The target is a helix-turn-helix transcriptional regulator from Bacillus velezensis.

Target sequence: MSSRLFAQKYPLAYNCNEVIEMKITVKPRLGALLSQLGWSQSELSRRSGVTQSAISRFDNSERHYDWHVASIMKATGVKYEELFEVKEVTEEDAE

Starting antibody Fv, numbered sequentially along each chain: VH: EVQLVESGGGLVQPGKSLKLSCEASGFTIGNHLMHWVRQAPGRGLESVAYILGLFSTKKYADAVKGRFTVSRDNAKNLLFLQMNILKSEDTAMYYCARIQKNTSYWGQGTMVTVSS VL: DIQMTQSPSSLPASLGDRVTINCQASQDISNSLNWYQQKPGKAPKLLIYYANKLKDGVPSRFSGSGSGRDSSFTISSLESEDIGSYYCQQREQLLPTFGPGTKLEIK

Here is the predicted structure of the unmutated complex.
Amino acid sequence: MSSRLFAQKYPLAYNCNEVIEMKITVKPRLGALLSQLGWSQSELSRRSGVTQSAISRFDNSERHYDWHVASIMKATGVKYEELFEVKEVTEEDAE
Amino acid sequence: EVQLVESGGGLVQPGKSLKLSCEASGFTIGNHLMHWVRQAPGRGLESVAYILGLFSTKKYADAVKGRFTVSRDNAKNLLFLQMNILKSEDTAMYYCARIQKNTSYWGQGTMVTVSS
Amino acid sequence: DIQMTQSPSSLPASLGDRVTINCQASQDISNSLNWYQQKPGKAPKLLIYYANKLKDGVPSRFSGSGSGRDSSFTISSLESEDIGSYYCQQREQLLPTFGPGTKLEIK
């Protein structure tokens, strides 16, 4: 057993070198935004120029074209953080 | 079920400030696009401001930009309108509203009179 | 901002009359137009949405039509309870704008 847990920067415990990895998670919330606005998906399609099928898949996709995101933001007037829930989580939380 | 109740109106001198409140019940205010609309005595309806979403996206009518601020307290289900540098032209009944495509909910209004 | 106009500004009418109010927008608003009724001392009440759709509970004598820049609102047979002011409202922009209103009065 080594005392590596108590190297430099601390502290109270013998472990001072553990690096906690931070991860950013992103969850789309276009459905919630449309509900707040009282818009149908076809209404957003008309206003943004994004196809209704792309809008329908938006919240269930991990990937979005930049121009879809920008067009939806322009049509709704909202910032990225309104369209996507952004969280910073630790490695312990991510699992 | 859905109710909106405005308060905080009154008589104020030009150049002074007033804060209006709107208490919402029957729904969660932070989940909806919320509006302030005013009506000067004997005149028509005029949109003042809106607030939308979790991060408070806001927009103002040109006549009030830089003087009025819309805000809310989601925990208390309250909407606010901070009115600074009031002018006689701001004299109106002020309504809190939730305006949707197929329905709208309005409060009873609170009267603001700006007079020297 | 989209400017809205209404005509007429004042409309004296008799019970049973067919009444029409016109609304014009400064630019194309598609069918994103509402009609409201306001009684004195009361908040506005939504009657018509999407230019021609009747809100639930609103009597069928009320109707709306039009799209683009020109819209109209009609009461097929005026009743005494219909007295008040009527406003069109565009919702193409998130900050809506209203017409100046039409005051409907009994002759």

All structures and binding effects described here are computed, and none has been measured.

Problem: The parent is always the best design so far, beginning with the starting Fv. How does VH L52->F/F55->M with VL L94->A compare?

Solution: It ranks worse and is dropped. In the parent, VH L52 rests against target L33, Q36 and L37, VH F55 against target E81 and E82, and VL L94 against target L37, W39 and T76. The mutant cannot be placed reliably on the target. Disturbing three packing sites at once may be too much, but no single substitution can be blamed.

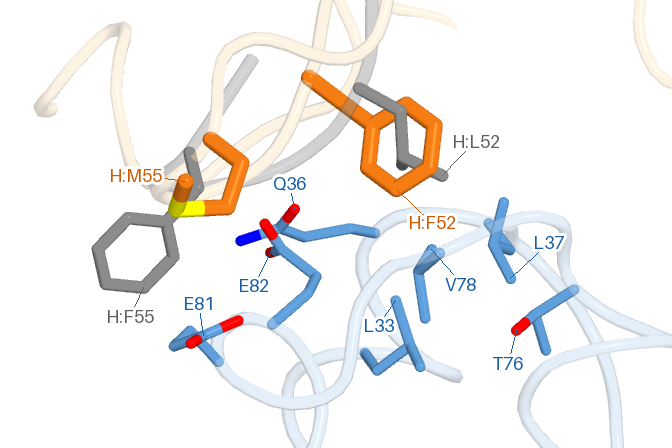
VH L52->F/F55->M near target L33, Q36, L37, E81 and E82, with old side chains gray, new ones orange and target residues blue. In every panel, a dashed line is a polar contact in that particular model; the discussion ignores those that don't recur across predictions.

Problem: What does VH L54->F with VL S32->Q do?

Solution: The pair is predicted to strengthen binding and becomes the parent. VH F54 lies against target R29 as leucine did, though its backbone hydrogen bond to target E82 is lost. VL Q32, like serine, only grazes target E43, R46 and R47. VH G53 and T57 gain hydrogen bonds to target Q36 and E82, respectively. An aromatic ring may suit arginine's flat, charged end, but neither substitution is tested alone.

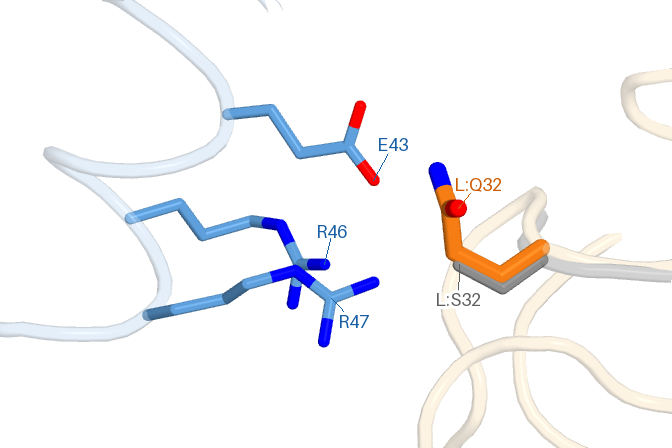
VL S32->Q beside target E43, R46 and R47.

Problem: Does VH H32->Y in CDR-H1 make a difference?

Solution: Predicted binding is about unchanged, so the parent stays. Histidine and tyrosine both merely brush target Q36, and the larger ring finds no new partner.

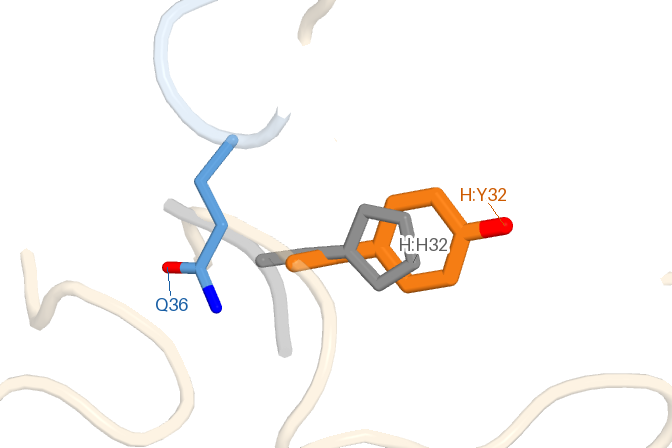
VH H32->Y beside target Q36.

Problem: How does VH L33->M/K101->Q fare?

Solution: This is a predicted gain, and both substitutions are kept. VH M33 adds a faint contact with target L37 to leucine's with Q36. In CDR-H3, Q101 settles against target G38, which lysine hardly reached. VL L94 regains contact with target T76, while VL Y50 loses its hydrogen bond to target E43. A closer fit around target L37 and G38 could explain the result.

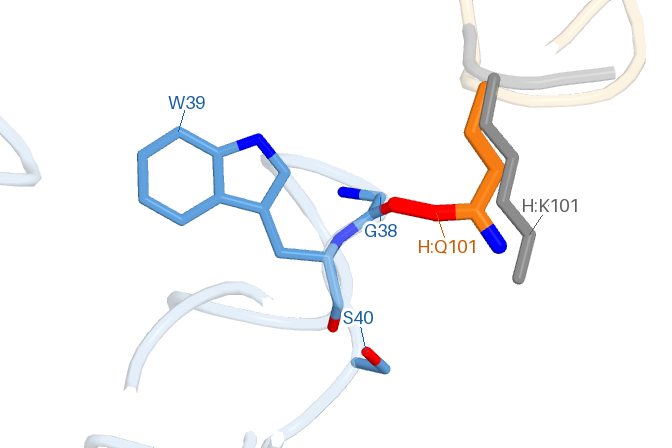
VH K101->Q near target G38, W39 and S40.

Problem: What happens with VL S30->K/L94->N?

Solution: The mutant is predicted to weaken binding and is set aside. VL K30 reaches target R46 more fully than serine did, but brings positive charges together. VL N94 gives up leucine's packing against target L37, W39 and T76 for glancing contacts, and VH F54 and Q101 also lose their packing. Charge repulsion and a polar group on a largely hydrophobic patch are both plausible causes.

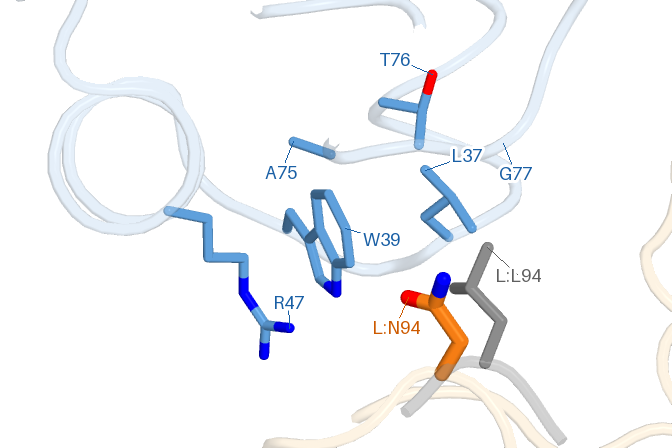
VL L94->N near target L37, W39, R47 and T76.

Problem: What is the effect of VH M33->Q/G53->Q?

Solution: It ranks worse, and the parent is retained. VH M33 sat lightly against target Q36 and L37, and the VH G53 backbone bonded to target Q36. The mutant has no dependable binding geometry. A side chain in place of glycine may crowd CDR-H2, or VH position 33 may tolerate polar groups poorly.

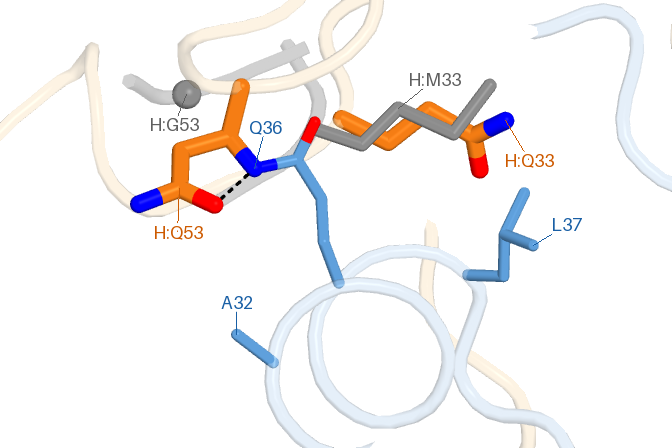
VH M33->Q/G53->Q near target A32, Q36 and L37.

Problem: How does VH L52->I with VL S30->Y compare?

Solution: Together they are predicted to boost binding, and they form the next parent. VL Y30 lies against target R46, which serine only skimmed. VH I52 keeps leucine's light contacts and extends them to target T76 and E82, while VH T57 now rests on target V78. Tyrosine can cover the arginine without the repulsion expected of lysine, though isoleucine may share the credit.

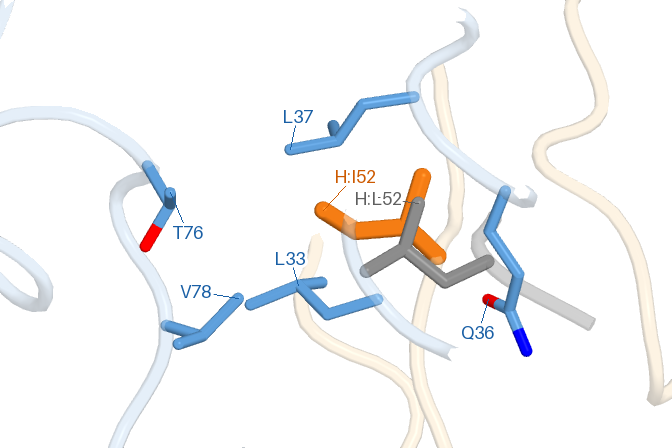
VH L52->I near target L33, Q36, L37, T76 and V78.

Problem: What follows from VH Q101->K with VL Q32->R?

Solution: The result is a large predicted loss, and neither is kept. In this parent VL Q32 hydrogen-bonds to target E43. Arginine makes that a salt bridge but also comes close to target R46 and R47, whose repulsion may outweigh it. VH K101 still grazes target G38 but loses glutamine's light contact with W39, and may contribute to the loss.

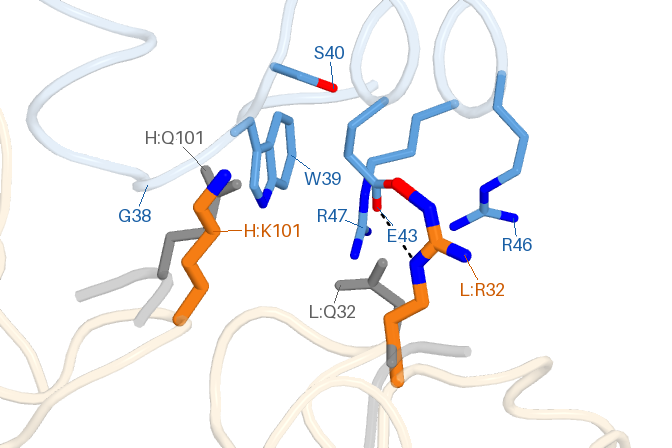
VL Q32->R and VH Q101->K near target G38, W39, E43, R46 and R47.

Problem: What does VH I52->M/F55->R do in CDR-H2?

Solution: It is predicted to diminish binding, so the parent stands. VH M52 presses more firmly than isoleucine on target Q36 and L37. VH R55 keeps phenylalanine's packing against target E81 and E82 and the backbone bond to E82, but forms no salt bridge. Burying a charge without pairing it could be costly, although the contacts alone do not explain the loss.

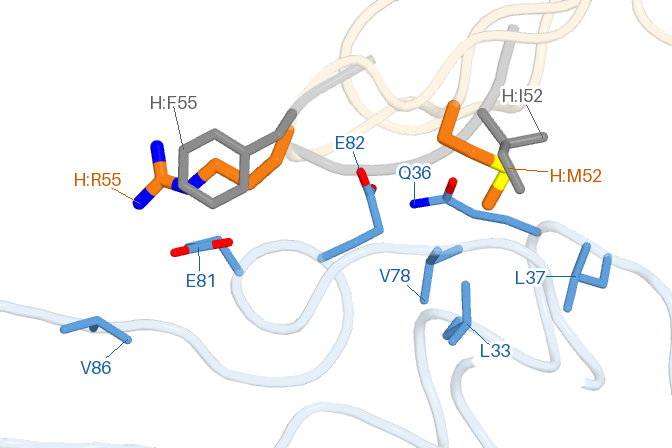
VH I52->M/F55->R near target Q36, L37, E81 and E82.

Problem: And VH F55->L on its own?

Solution: Leucine ranks better and is carried forward. It preserves the packing against target E81 and E82 and the backbone bond to E82. VH I52 now sits snugly against target Q36 and L37, while VH T57 slips off target V78. The smaller side chain probably lets the loop seat better.

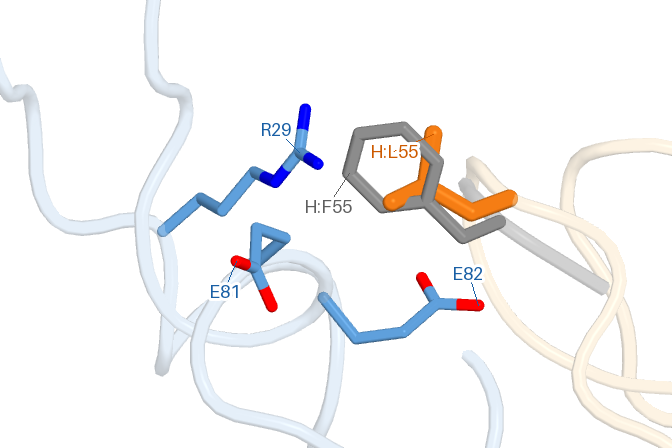
VH F55->L near target R29, E81 and E82.

Problem: How does VH N31->D/S56->G with VL R91->L fare?

Solution: The trio is predicted to strengthen binding and becomes the parent. VH D31 stays in slight contact with target Q36, and VH G56 retains the backbone bond to target E82. VL L91 loses arginine's hydrogen bond to the target L37 backbone but keeps its own backbone bond to target R47. VH Q100 gains hydrogen bonds to the backbone of target S35 and Q36 and nestles against G38. Those bonds, and less positive charge near target R47, may account for the gain.

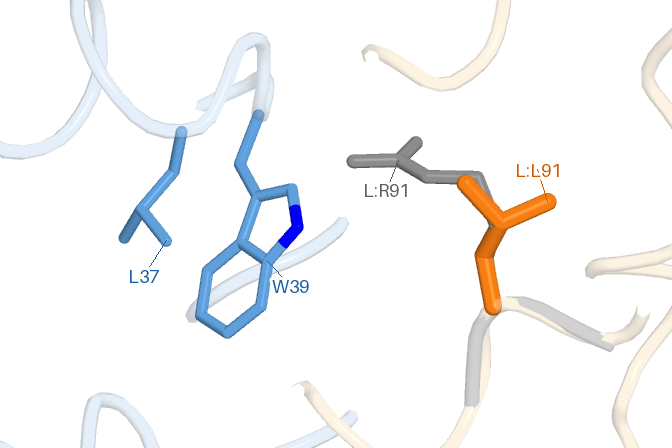
VL R91->L near target L37 and W39.

Problem: What does VH M33->N do alone?

Solution: It is predicted to weaken binding sharply and is discarded. Asparagine replaces methionine's light contacts with a hydrogen bond to the target Q36 backbone. However, VH I52 loses its packing against target L33, and VH T57 against target E82. Methionine may support the neighboring CDR-H2 loop in a way that a short polar side chain cannot.

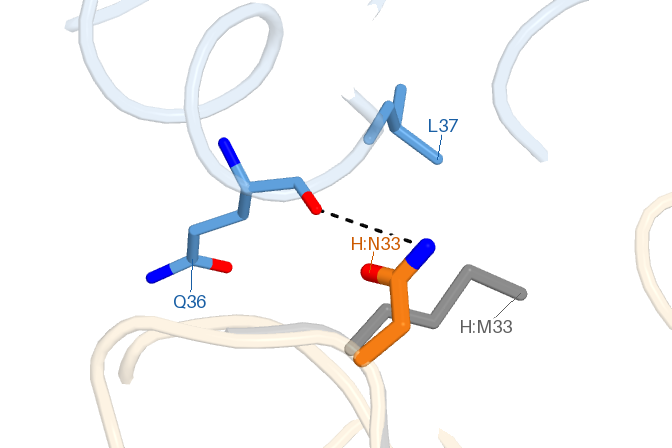
VH M33->N beside target Q36 and L37.

Problem: What about VH D31->S/M33->E with VL N52->D?

Solution: This mutant ranks far worse and is not kept. In the parent, VH D31 and M33 lightly contact target Q36, and VL N52 has no steady partner. The mutant's placement is too uncertain to read new contacts. Its substitutions cannot be separated, but the result fits the earlier losses with polar residues at VH position 33.

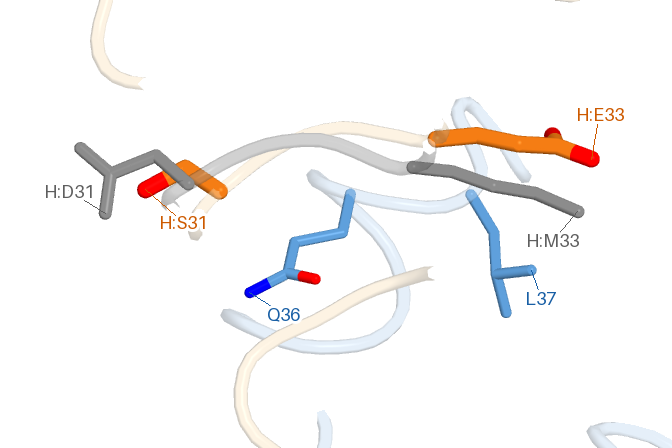
VH D31->S/M33->E near target Q36 and L37, with the mutant laid onto the parent's pose.

Problem: How does VH L55->F with VL L91->M compare?

Solution: It gives a predicted loss, leaving the parent in place. VL M91 keeps the backbone bond to target R47. VH F55 still bonds to target E82 through its backbone but now leans only on E81. VH G56 and T57 lose their backbone bonds to target E82, and VH F54 leaves target A32. The ring probably unsettles the loop, consistent with the earlier preference for leucine.

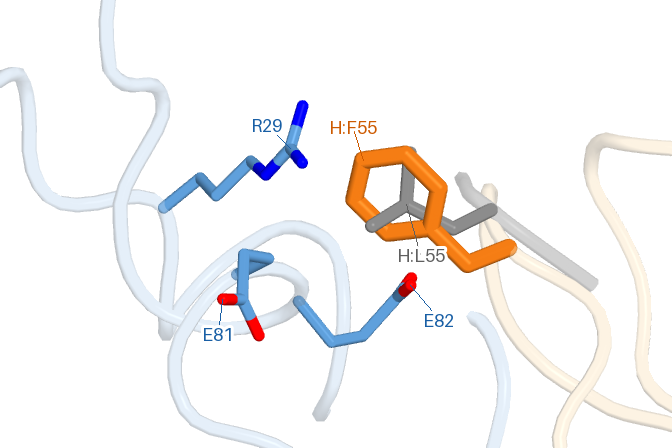
VH L55->F near target R29, E81 and E82.

Problem: What is the effect of VH H32->Y/T103->V?

Solution: The mutant ranks about level with the parent and is not adopted. VH Y32 adds only a faint contact with target S35, and neither residue at VH position 103 steadily meets the target. VH M33 gains a backbone bond to target Q36 while VH Q100 loses its bond there, perhaps an even trade.

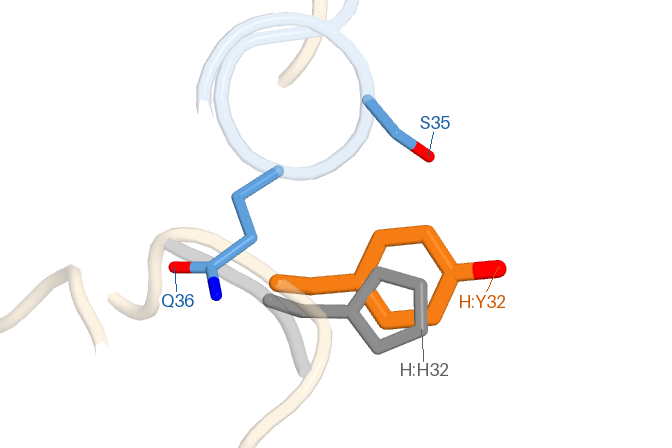
VH H32->Y beside target S35 and Q36.

The best design overall carries VH N31->D/L33->M/L52->I/L54->F/F55->L/S56->G/K101->Q and VL S30->Y/S32->Q/R91->L. It ranks far better than the start, and its interface is predicted with confidence.

Final sequence: VH: EVQLVESGGGLVQPGKSLKLSCEASGFTIGDHMMHWVRQAPGRGLESVAYIIGFLGTKKYADAVKGRFTVSRDNAKNLLFLQMNILKSEDTAMYYCARIQQNTSYWGQGTMVTVSS VL: DIQMTQSPSSLPASLGDRVTINCQASQDIYNQLNWYQQKPGKAPKLLIYYANKLKDGVPSRFSGSGSGRDSSFTISSLESEDIGSYYCQQLEQLLPTFGPGTKLEIK

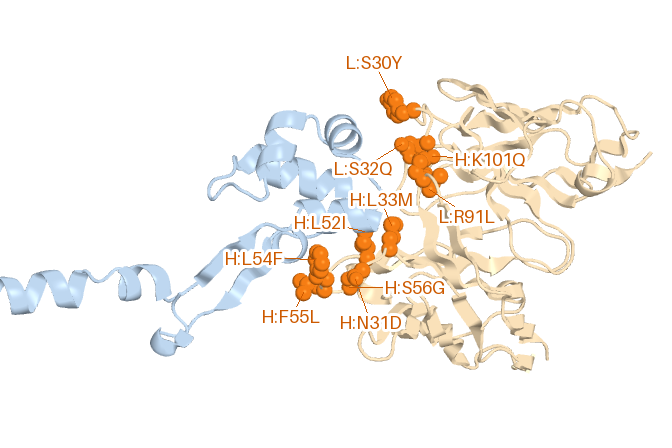
The final complex, with the target pale blue, the binder pale orange and side chains that differ from the start as orange spheres.

For this target, the predictions favor a closely seated CDR-H2. VH I52 covers target L33, Q36 and L37, aromatic VH F54 meets target R29 and A32, and VH position 55 prefers leucine to phenylalanine against target E81 and E82. The backbone of VH 54 to 57 bonds to target E82, aided by the T57 side chain. VH G30, G53 and Q100 hydrogen-bond to target Q36. VH position 33 appears to need a nonpolar side chain such as methionine, despite its slight direct contact.

On VL, the predictions favor neutral or acidic residues around target E43, R46 and R47: aromatic Y30 against R46, polar Q32 bonded to E43, uncharged L91 with a backbone bond to R47, and E92 forming salt bridges to both arginines. Hydrophobic VL L94 covers target W39 and T76.

They disfavor polar residues at VH 33 and, less certainly because other substitutions came along, positive charge near the target's arginine pair, a side chain at VH 53, and a small or polar replacement for VL L94. An added hydrogen bond or salt bridge is not enough to improve predicted binding when it comes with lost packing or nearby like charges.